An antibody Fv against an iron-only hydrogenase system regulator

A histidine stands near the end of a helix on the iron-only hydrogenase system regulator from Bacteroidota, between an acidic helical face and a short loop. It belongs to the site approached here by an antibody Fv. Every structure and binding outcome below is predicted by computation, and none is measured in an assay.

The target, which may be one domain of the protein: MDQLVILGLMVKEKEKHAARLQRIFTKYGCSIKTRLGLNELDIPEAGEAGLIILELMGDIEECGRLENELHSIDGITVRKMTF

The starting Fv: VH: QVQLTESGPGLVAPSQSLSITCTVSGFSLTDSGVHWVRQPPGKGLEWLVVIVAFGGKFYNSALKSRLSISKDNSKSQVFLKMNSLQTDDTAMYYCARLNDKAYWGQGTTLTVSS VL: DIELTQSPATLSVTPGDSVSLSCRASQSVDDDLHWYQQKSHESPRLLIKYASESLSGIPSRFSGSGSGTDFTLSINSVETEDFGMYFCQQSDSSPYTFGGGTKLEIK

The predicted pose of the binder on its target:
């Protein structure tokens, strides 16, 4: 049974983090099958937040490194779904 | 307020195993990785291992065969074990969040001596 | 493993001097390079994140520059509380190594 892994990233102050996130996504590009970005979220508690959804693939250790880098950034909330 | 506190045995004989616990508060272990870093007396910092929020583990290459790390998210605890201790493992051991969210524990001293 | 080489090993200065500390990586780490200060008998404290990003609560006399393999921590007008050890650390790839450190001491 193939396992589908989805990461959801809630990004506060998205313009502040844009360059670093793009470098991370490029660095782990072989692990990212799909990237869907929502530029503006109209969620009162979120402020100027953005939502990014990543469908992961490939090596589980590289995916773990990607997760670690994303979790290390202040202002980014990471959630994981596994099917 | 974020806090990390290390707890360990202090003094251990050579060839024994080290077990150190890091207890965290002010954040969830499901939201951040926790690193272990050591510092021998009068020397620099040596990165040892991380356990990431979702459970992945990455080790210092030279020490991988002697290190293990685990955590209990519900107890807010991270556990470090190091086997086959030698006198040059004598150091201050820190647990920490690193990078953008940096917070360090106060450290716990390990002395490896007969 | 990415090796970080810090120079000089020791830097002796008088308060009021301006100084630069170097960190060189054995391969590119982009801007994933951070600077820590460690005073005697204390845990390290983050000074600069991502090569050049400032932090709340850190005096503005501290600044960082560089990218890729060559990084500099600058201290404009050193104060007596600044003496201690300075470490660079890379977060580009595991193992997340530290440099050997630069000791900043009073002349």
């Amino acid at each position: 049974m193939d396992q589908l892994v989805i990461l959801g990233l809630m990004v506060k102050e998205k313009e502040k983090h844009a360059a670093r996130l793009q470098r991370i996504f490029t660095k782990y590009g072989c692990s990212i099958k799909t990237r869907l970005g929502l530029n503006e979220l109209d969620i009162p508690e979120a402020g100027e937040a953005g939502l990014i959804i990543l469908e992961l693939m490939g090596d589980i250790e590289e995916c773990g490194r990607l997760e670690n880098e994303l979790h290390s950034i202040d202002g980014i909330t990471v959630r994981k779904m596994t099917f | 307020q974020v806090q990390l506190t290390e707890s360990g045995p202090g003094l251990v004989a050579p060839s024994q195993s080290l077990s150190i616990t890091c207890t965290v508060s002010g954040f969830s272990l499901t939201d951040s990785g926790v690193h272990w870093v050591r510092q021998p007396p009068g020397k620099g910092l040596e990165w040892l291992v991380v356990i990431v929020a979702f459970g992945g583990k990455f080790y210092n290459s030279a020490l991988k065969s002697r290190l293990s790390i685990s955590k209990d998210n519900s107890k807010s605890q991270v556990f470090l074990k190091m086997n086959s201790l030698q006198t040059d493992d004598t150091a201050m051991y820190y647990c920490a969040r690193l990078n953008d969210k940096a917070y360090w524990g106060q450290g716990t001293t390990l002395t490896v001596s007969s | 493993d990415i090796e970080l080489t810090q120079s000089p090993a020791t830097l002796s200065v008088t308060p009021g001097d301006s100084v630069s500390l170097s960190c060189r990586a054995s391969q590119s780490v982009d801007d994933d390079l951070h600077w820590y200060q460690q005073k005697s008998h204390e845990s390290p404290r983050l000074l600069i994140k991502y090569a050049s990003e400032s932090l709340s609560g850190i005096p503005s006399r501290f600044s960082g520059s560089g990218s890729g393999t060559d990084f500099t921590l600058s201290i404009n007008s050193v104060e007596t509380e600044d003496f201690g050890m300075y470490f660079c650390q890379q977060s580009d790839s595991s193992p997340y190594t530290f440099g050997g450190g630069t000791k900043l001491e009073i002349k």

Numbering runs sequentially along each chain rather than by an antibody scheme. Binder residues are labelled heavy or light, and unlabelled residues are the target's. At the outset, the heavy chain surrounds the histidine, H71, while the light chain faces the basic R20, R23 and K27. Each round alters the template, the best design so far, and is judged against it.

In round 1, heavy A53G + light D92V seems to diminish predicted affinity. In the template, heavy A53 rests against H71, and light D92 holds K27 by a salt bridge and a backbone hydrogen bond. The variant has no reliable pose. Losing either the methyl group or the charge could be responsible, and both substitutions are dropped.

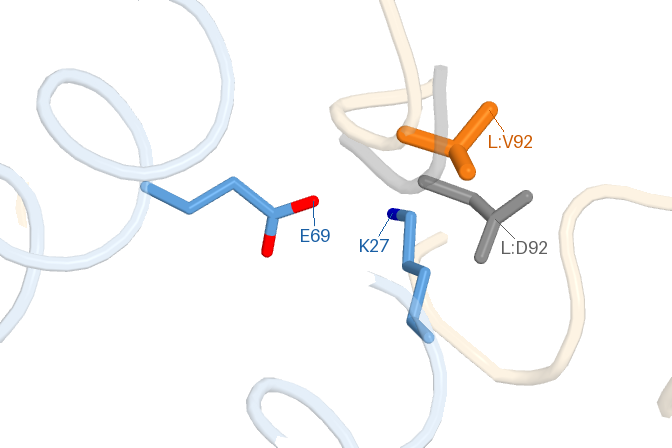
Light D92V near target K27 and E69, with the old side chain gray, the new one orange and target residues blue. Only one of the repeated predictions is pictured each time, with dashes for its possible hydrogen bonds; a bond that most other predictions lack is treated as absent in the text.

In round 2, heavy G33S appears beneficial to predicted binding. The glycine makes no lasting contact, whereas serine hydrogen-bonds to N68, and heavy V52 gains packing against E67. A small hydroxyl probably suits this spot because it reaches the asparagine's amide with little added bulk. This design becomes the template.

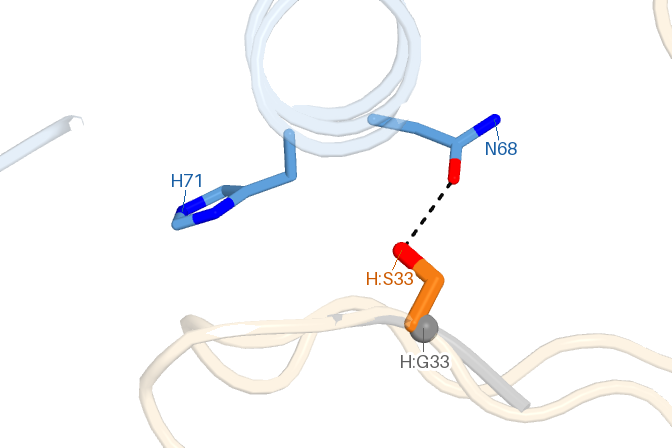
Heavy G33S beside target N68 and H71.

As for light Y96L, in round 3, the binder ends up binding worse in the model. The tyrosine, in CDR-L3, also hydrogen-bonds to N68. Leucine has no group that can do so, which may explain why no dependable pose emerges. The tyrosine stays.

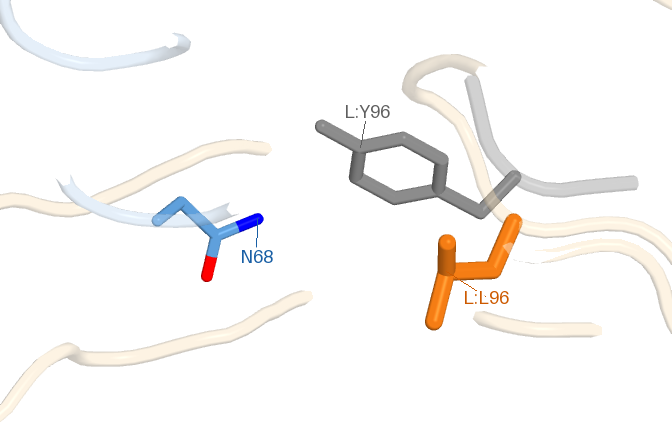
Light Y96L beside target N68.

In round 4, heavy T30R + light S91A seems to lower predicted affinity. Heavy T30 only grazes H71, and light S91 only grazes E69. Such faint contacts do not explain why the variant's pose becomes uncertain. Neither substitution is kept.

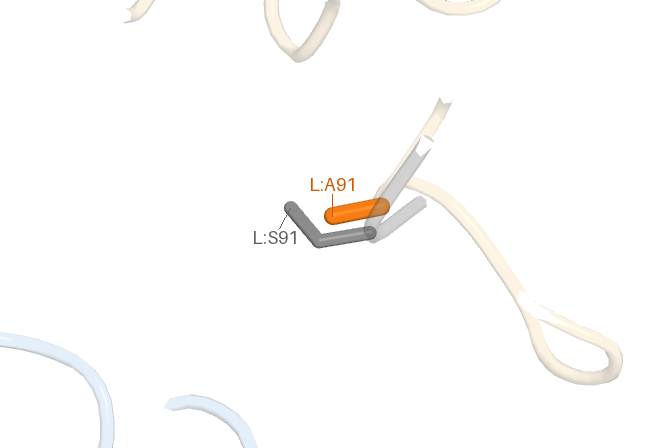
Light S91A, with no target residue near enough to be drawn.

In round 5, heavy D100R + light D31E appears severely detrimental to predicted binding. Heavy D100, in CDR-H3, lies against I73 and D74 and hydrogen-bonds to the D74 backbone. Light D31 forms salt bridges with R20 and R23. One substitution reverses a charge and the other lengthens an acid, and together they leave no settled pose. The template stands.

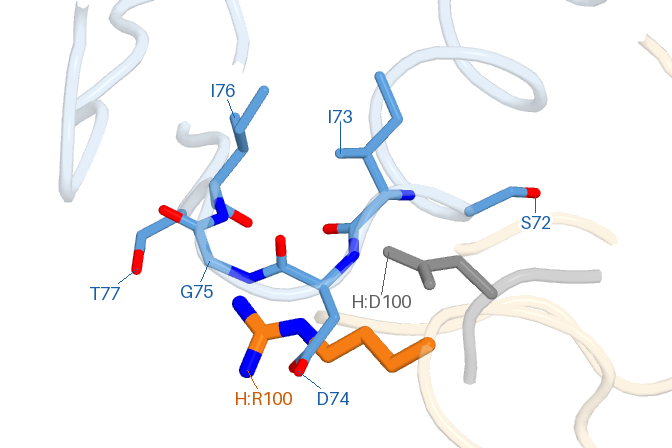
Heavy D100R, overlaid on the template's pose, along the target stretch from S72 to T77.

As for heavy D100H, in round 6, the binder is predicted to end up binding far worse. No reliable pose remains, so altering this position alone is enough to upset the model. A compact carboxylate is a good acceptor for a backbone amide, and the bulkier imidazole probably cannot reproduce that fit at D74. The aspartate is retained.

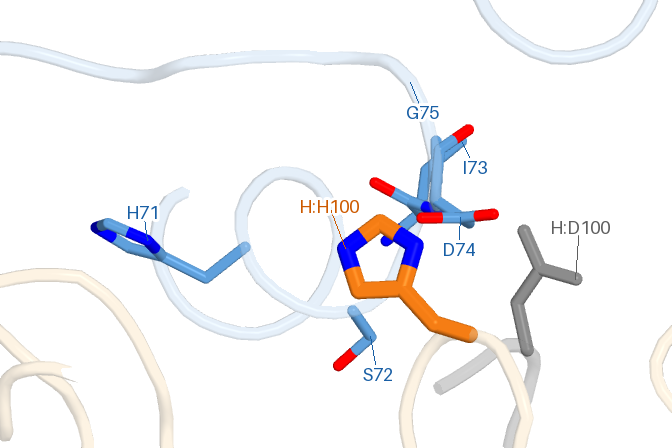
Heavy D100H, overlaid on the template's pose, near target S72, I73 and D74.

In round 7, heavy D100I + light D31Q seems to diminish computed affinity sharply. Isoleucine offers no side-chain hydrogen bond to the D74 backbone, and glutamine has no charge for R20 and R23. Either loss might account for the unresolved pose, and the pair is discarded.

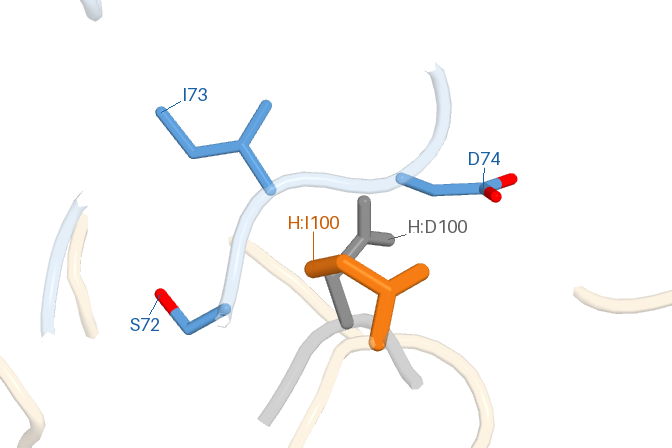
Heavy D100I beside target S72, I73 and D74.

In round 8, heavy F58Q + heavy D100V appears very harmful to predicted binding. The ring of heavy F58 lies across E61, G64 and R65, where the glycine presumably leaves room for a flat group. Glutamine gives up that ring while valine removes the carboxylate near D74. The variant cannot be placed with confidence and is set aside.

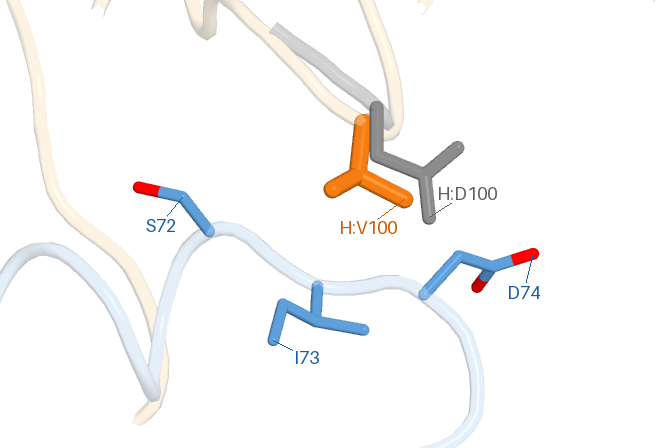
Heavy D100V, overlaid on the template's pose, near target S72, I73 and D74.

As for light S94M, in round 9, the binder ends up binding far better in the model. The serine merely brushes R65, whereas methionine packs against N68. Its long, flexible side chain plausibly fills space beside the helix that serine leaves empty. The variant becomes the template.

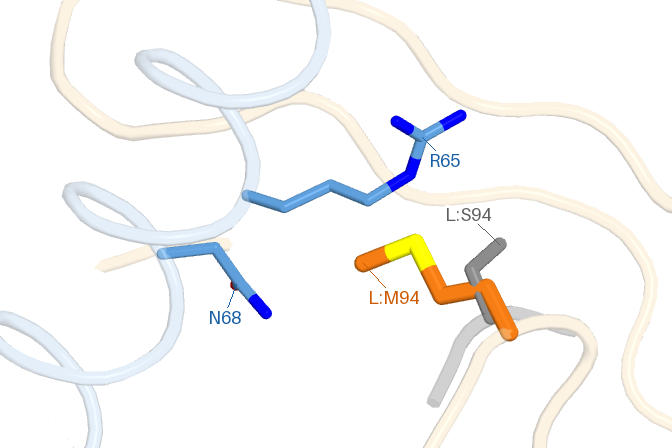
Light S94M beside target R65 and N68.

In round 10, heavy F54M seems to weaken predicted affinity. The phenylalanine spans helix and strand, touching E67, H71, V78, R79 and K80, but methionine keeps only H71 and K80. New salt bridges from light D30 and light D32 to R23 evidently do not compensate. This surface probably needs the breadth of a ring, and phenylalanine stays.

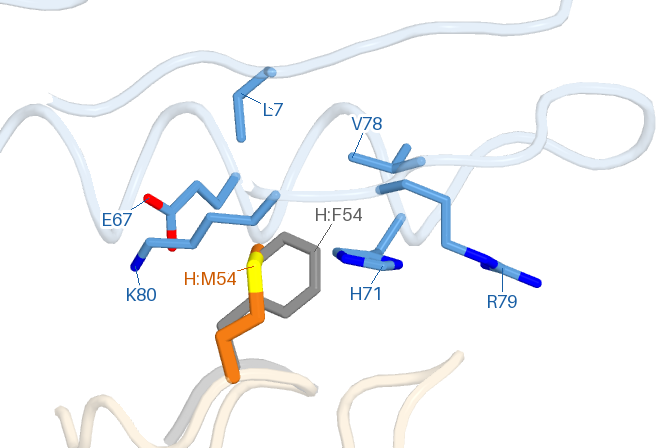
Heavy F54M among target E67, H71, V78, R79 and K80.

In round 11, heavy A53P + light D32R appears favorable to predicted binding. Proline packs against H71 as alanine does. Light D32 sits close to the like-charged E69, whereas arginine forms a salt bridge with it and packs against K27, though its own charge now lies near R20 and K27. Light D30 also gains a salt bridge to R23, and light D31 packs against that arginine. Relief of repulsion at E69 is an attractive explanation, but proline may contribute by stiffening CDR-H2. Both enter the template.

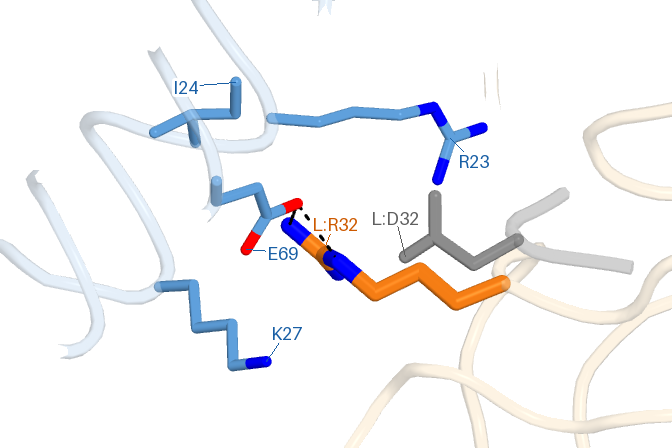
Light D32R among target R23, I24, K27 and E69.

As for heavy K101R, in round 12, the binder is expected to bind about as well as before. Both residues lie along S72, I73 and D74 and share a backbone hydrogen bond with S72. Lysine also bonds to the H71 backbone, while arginine bonds to the backbones of I73 and I76, apparently an even exchange. The template keeps lysine.

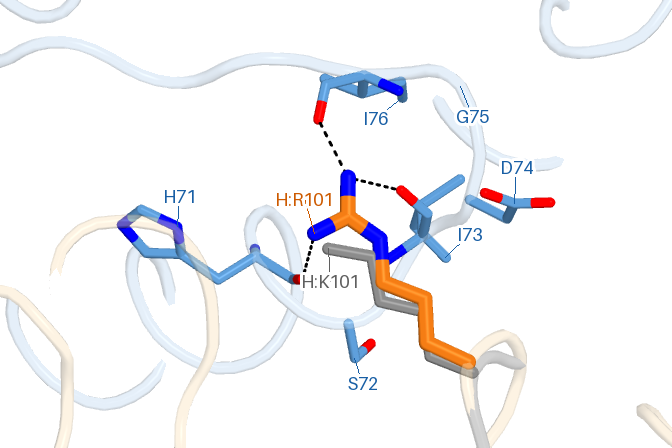
Heavy K101R along the target stretch from H71 to I76.

In round 13, heavy D31Y + light D31T seems to reduce predicted affinity greatly. Heavy D31 has a salt bridge to R79 and a backbone hydrogen bond to H71, while light D31 pairs with R20 and R23. Both charges vanish, and no trustworthy pose is found. Their separate costs are unknown, and both aspartates remain.

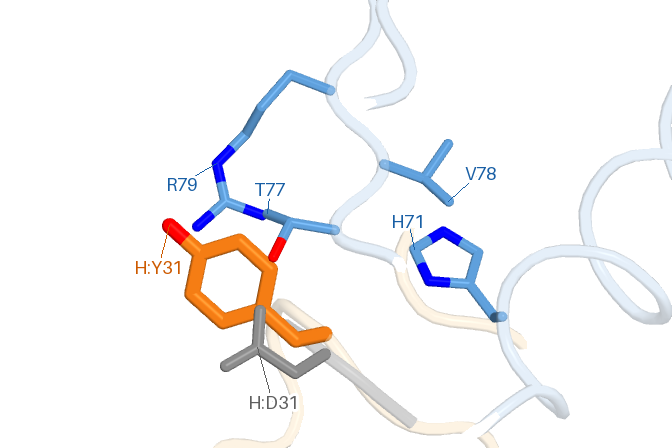
Heavy D31Y, overlaid on the template's pose, near target H71, T77, V78 and R79.

In round 14, heavy T30I + light S91T appears helpful to predicted binding. Isoleucine grazes V78 as well as the H71 and R79 that heavy T30 brushes, and light position 91 only skims K27 before and after. Elsewhere, heavy N99 gains a hydrogen bond and packing at S72, heavy F54 loses E67, and heavy D100 comes near the like charge of D74. The direct contacts explain little, so a subtle reseating may be responsible. Both substitutions are carried forward.

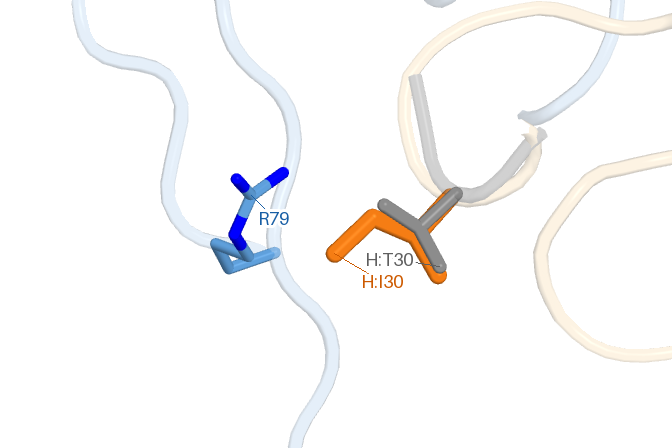
Heavy T30I near target R79.

As for light D31S, in round 15, the binder ends up binding far worse in the model. The aspartate's salt bridges to R20 and R23 disappear, and serine finds no stable partner. R20 picks up heavy D100 and light Y50, while heavy K101 loses its hold on S72. This single substitution suggests that the acid helps position the whole Fv, and it is retained.

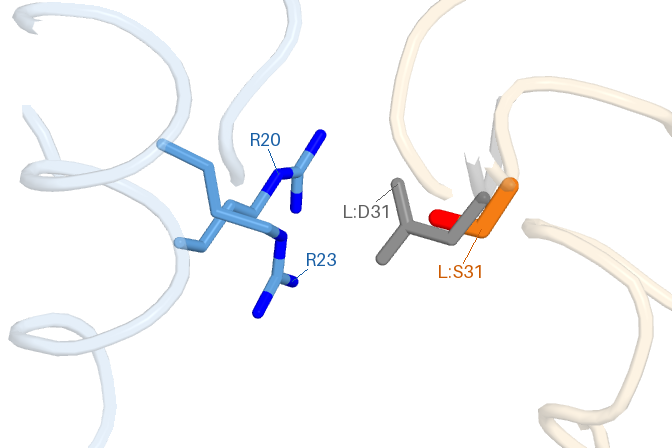
Light D31S beside target R20 and R23.

In round 16, heavy D31R + heavy N99F seems to diminish computed affinity. The original residues engage H71, R79 and S72, but the variant docks differently: arginine grazes M1, G58 and D59, and phenylalanine lies against D59, E61 and E62. Repulsion from R79 or loss of the S72 hydrogen bond could drive the move. The template is unchanged.

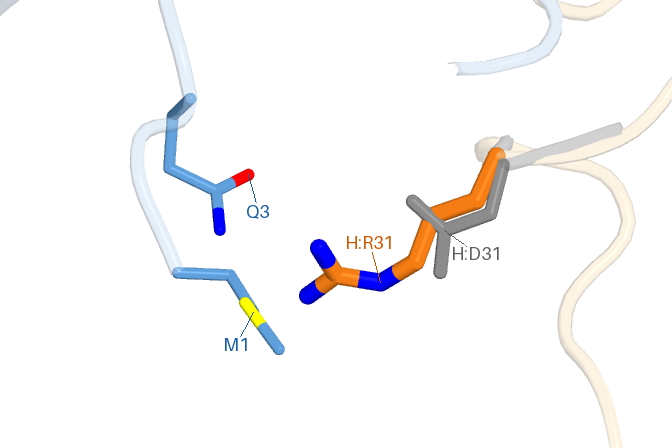
Heavy D31R near target M1 and Q3, with the template overlaid on the variant's pose.

In round 17, heavy F58R + heavy D100N appears strongly detrimental to predicted binding. Arginine replaces the ring next to R65, and asparagine neutralizes the acid in the S72 to D74 loop. No convincing pose results, even though the like-charge pairing with D74 is removed. Neither effect is isolated, and neither substitution is kept.

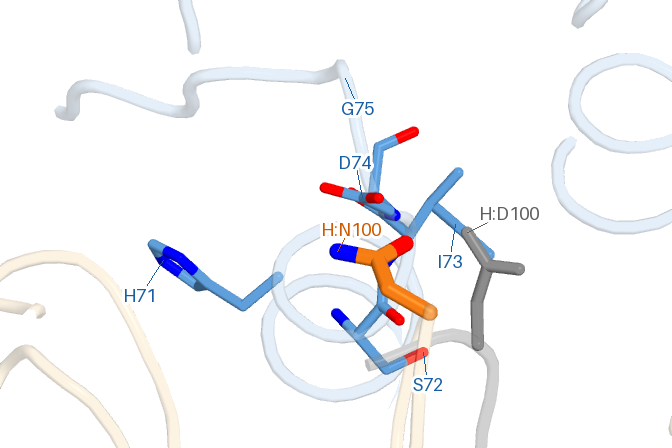
Heavy D100N, overlaid on the template's pose, near target S72, I73 and D74.

As for heavy D31L + heavy V52W, in round 18, the binder is predicted to bind far worse. Leucine forfeits the salt bridge to R79, and tryptophan may crowd the place where valine meets E67 and N68. The pose is again uncertain, and the pair is dropped.

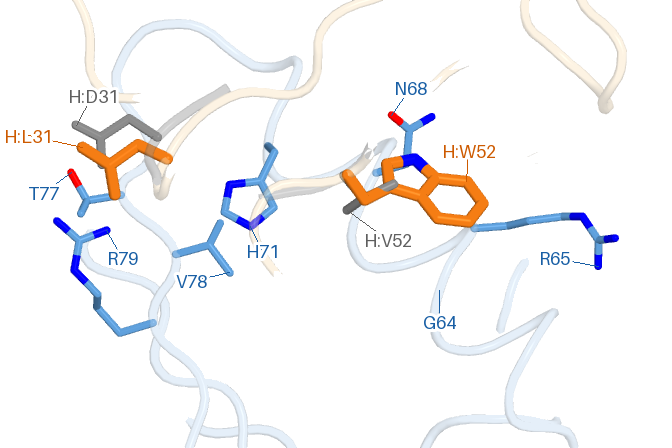
Heavy D31L + heavy V52W, overlaid on the template's pose, near target R65, N68, H71 and R79.

The best design is the template from round 14, carrying heavy T30I + G33S + A53P and light D32R + S91T + S94M. It has a confidently modelled interface and is predicted to bind far better than the starting Fv.

Its sequence: VH: QVQLTESGPGLVAPSQSLSITCTVSGFSLIDSSVHWVRQPPGKGLEWLVVIVPFGGKFYNSALKSRLSISKDNSKSQVFLKMNSLQTDDTAMYYCARLNDKAYWGQGTTLTVSS VL: DIELTQSPATLSVTPGDSVSLSCRASQSVDDRLHWYQQKSHESPRLLIKYASESLSGIPSRFSGSGSGTDFTLSINSVETEDFGMYFCQQTDSMPYTFGGGTKLEIK

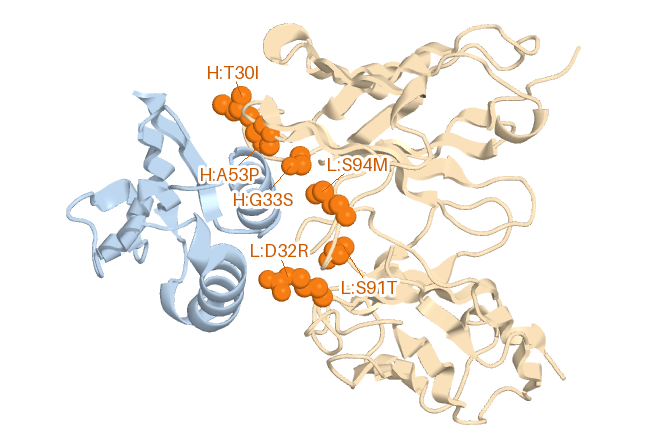
The final complex, with the target pale blue, the binder pale orange and side chains that differ from the start as orange spheres.

On this target, the predictions favor hydrogen-bonding partners for N68, namely serine at heavy 33 and tyrosine at light 96. They also favor methionine at light 94, although its packing against N68 is not among the final model's contacts. Around H71 they prefer a broad ring at heavy 54. The loop from S72 to D74 calls for aspartate at heavy 100, despite the nearby like charge, and accepts lysine or arginine at heavy 101. R20 and R23 call for aspartate at light 31.

Evidence from paired substitutions is less certain. It supports arginine at light 32 facing E69, aspartates at heavy 31 and light 92 facing R79 and K27, phenylalanine at heavy 58, asparagine at heavy 99, and compact nonpolar residues at heavy 52 and 53. Isoleucine at heavy 30 and threonine at light 91 are favored together at the rim. The changes to avoid, by these predictions, are stripping acids that pair with the target's basic residues, replacing heavy D100, and exchanging the contacting aromatic rings for aliphatic side chains.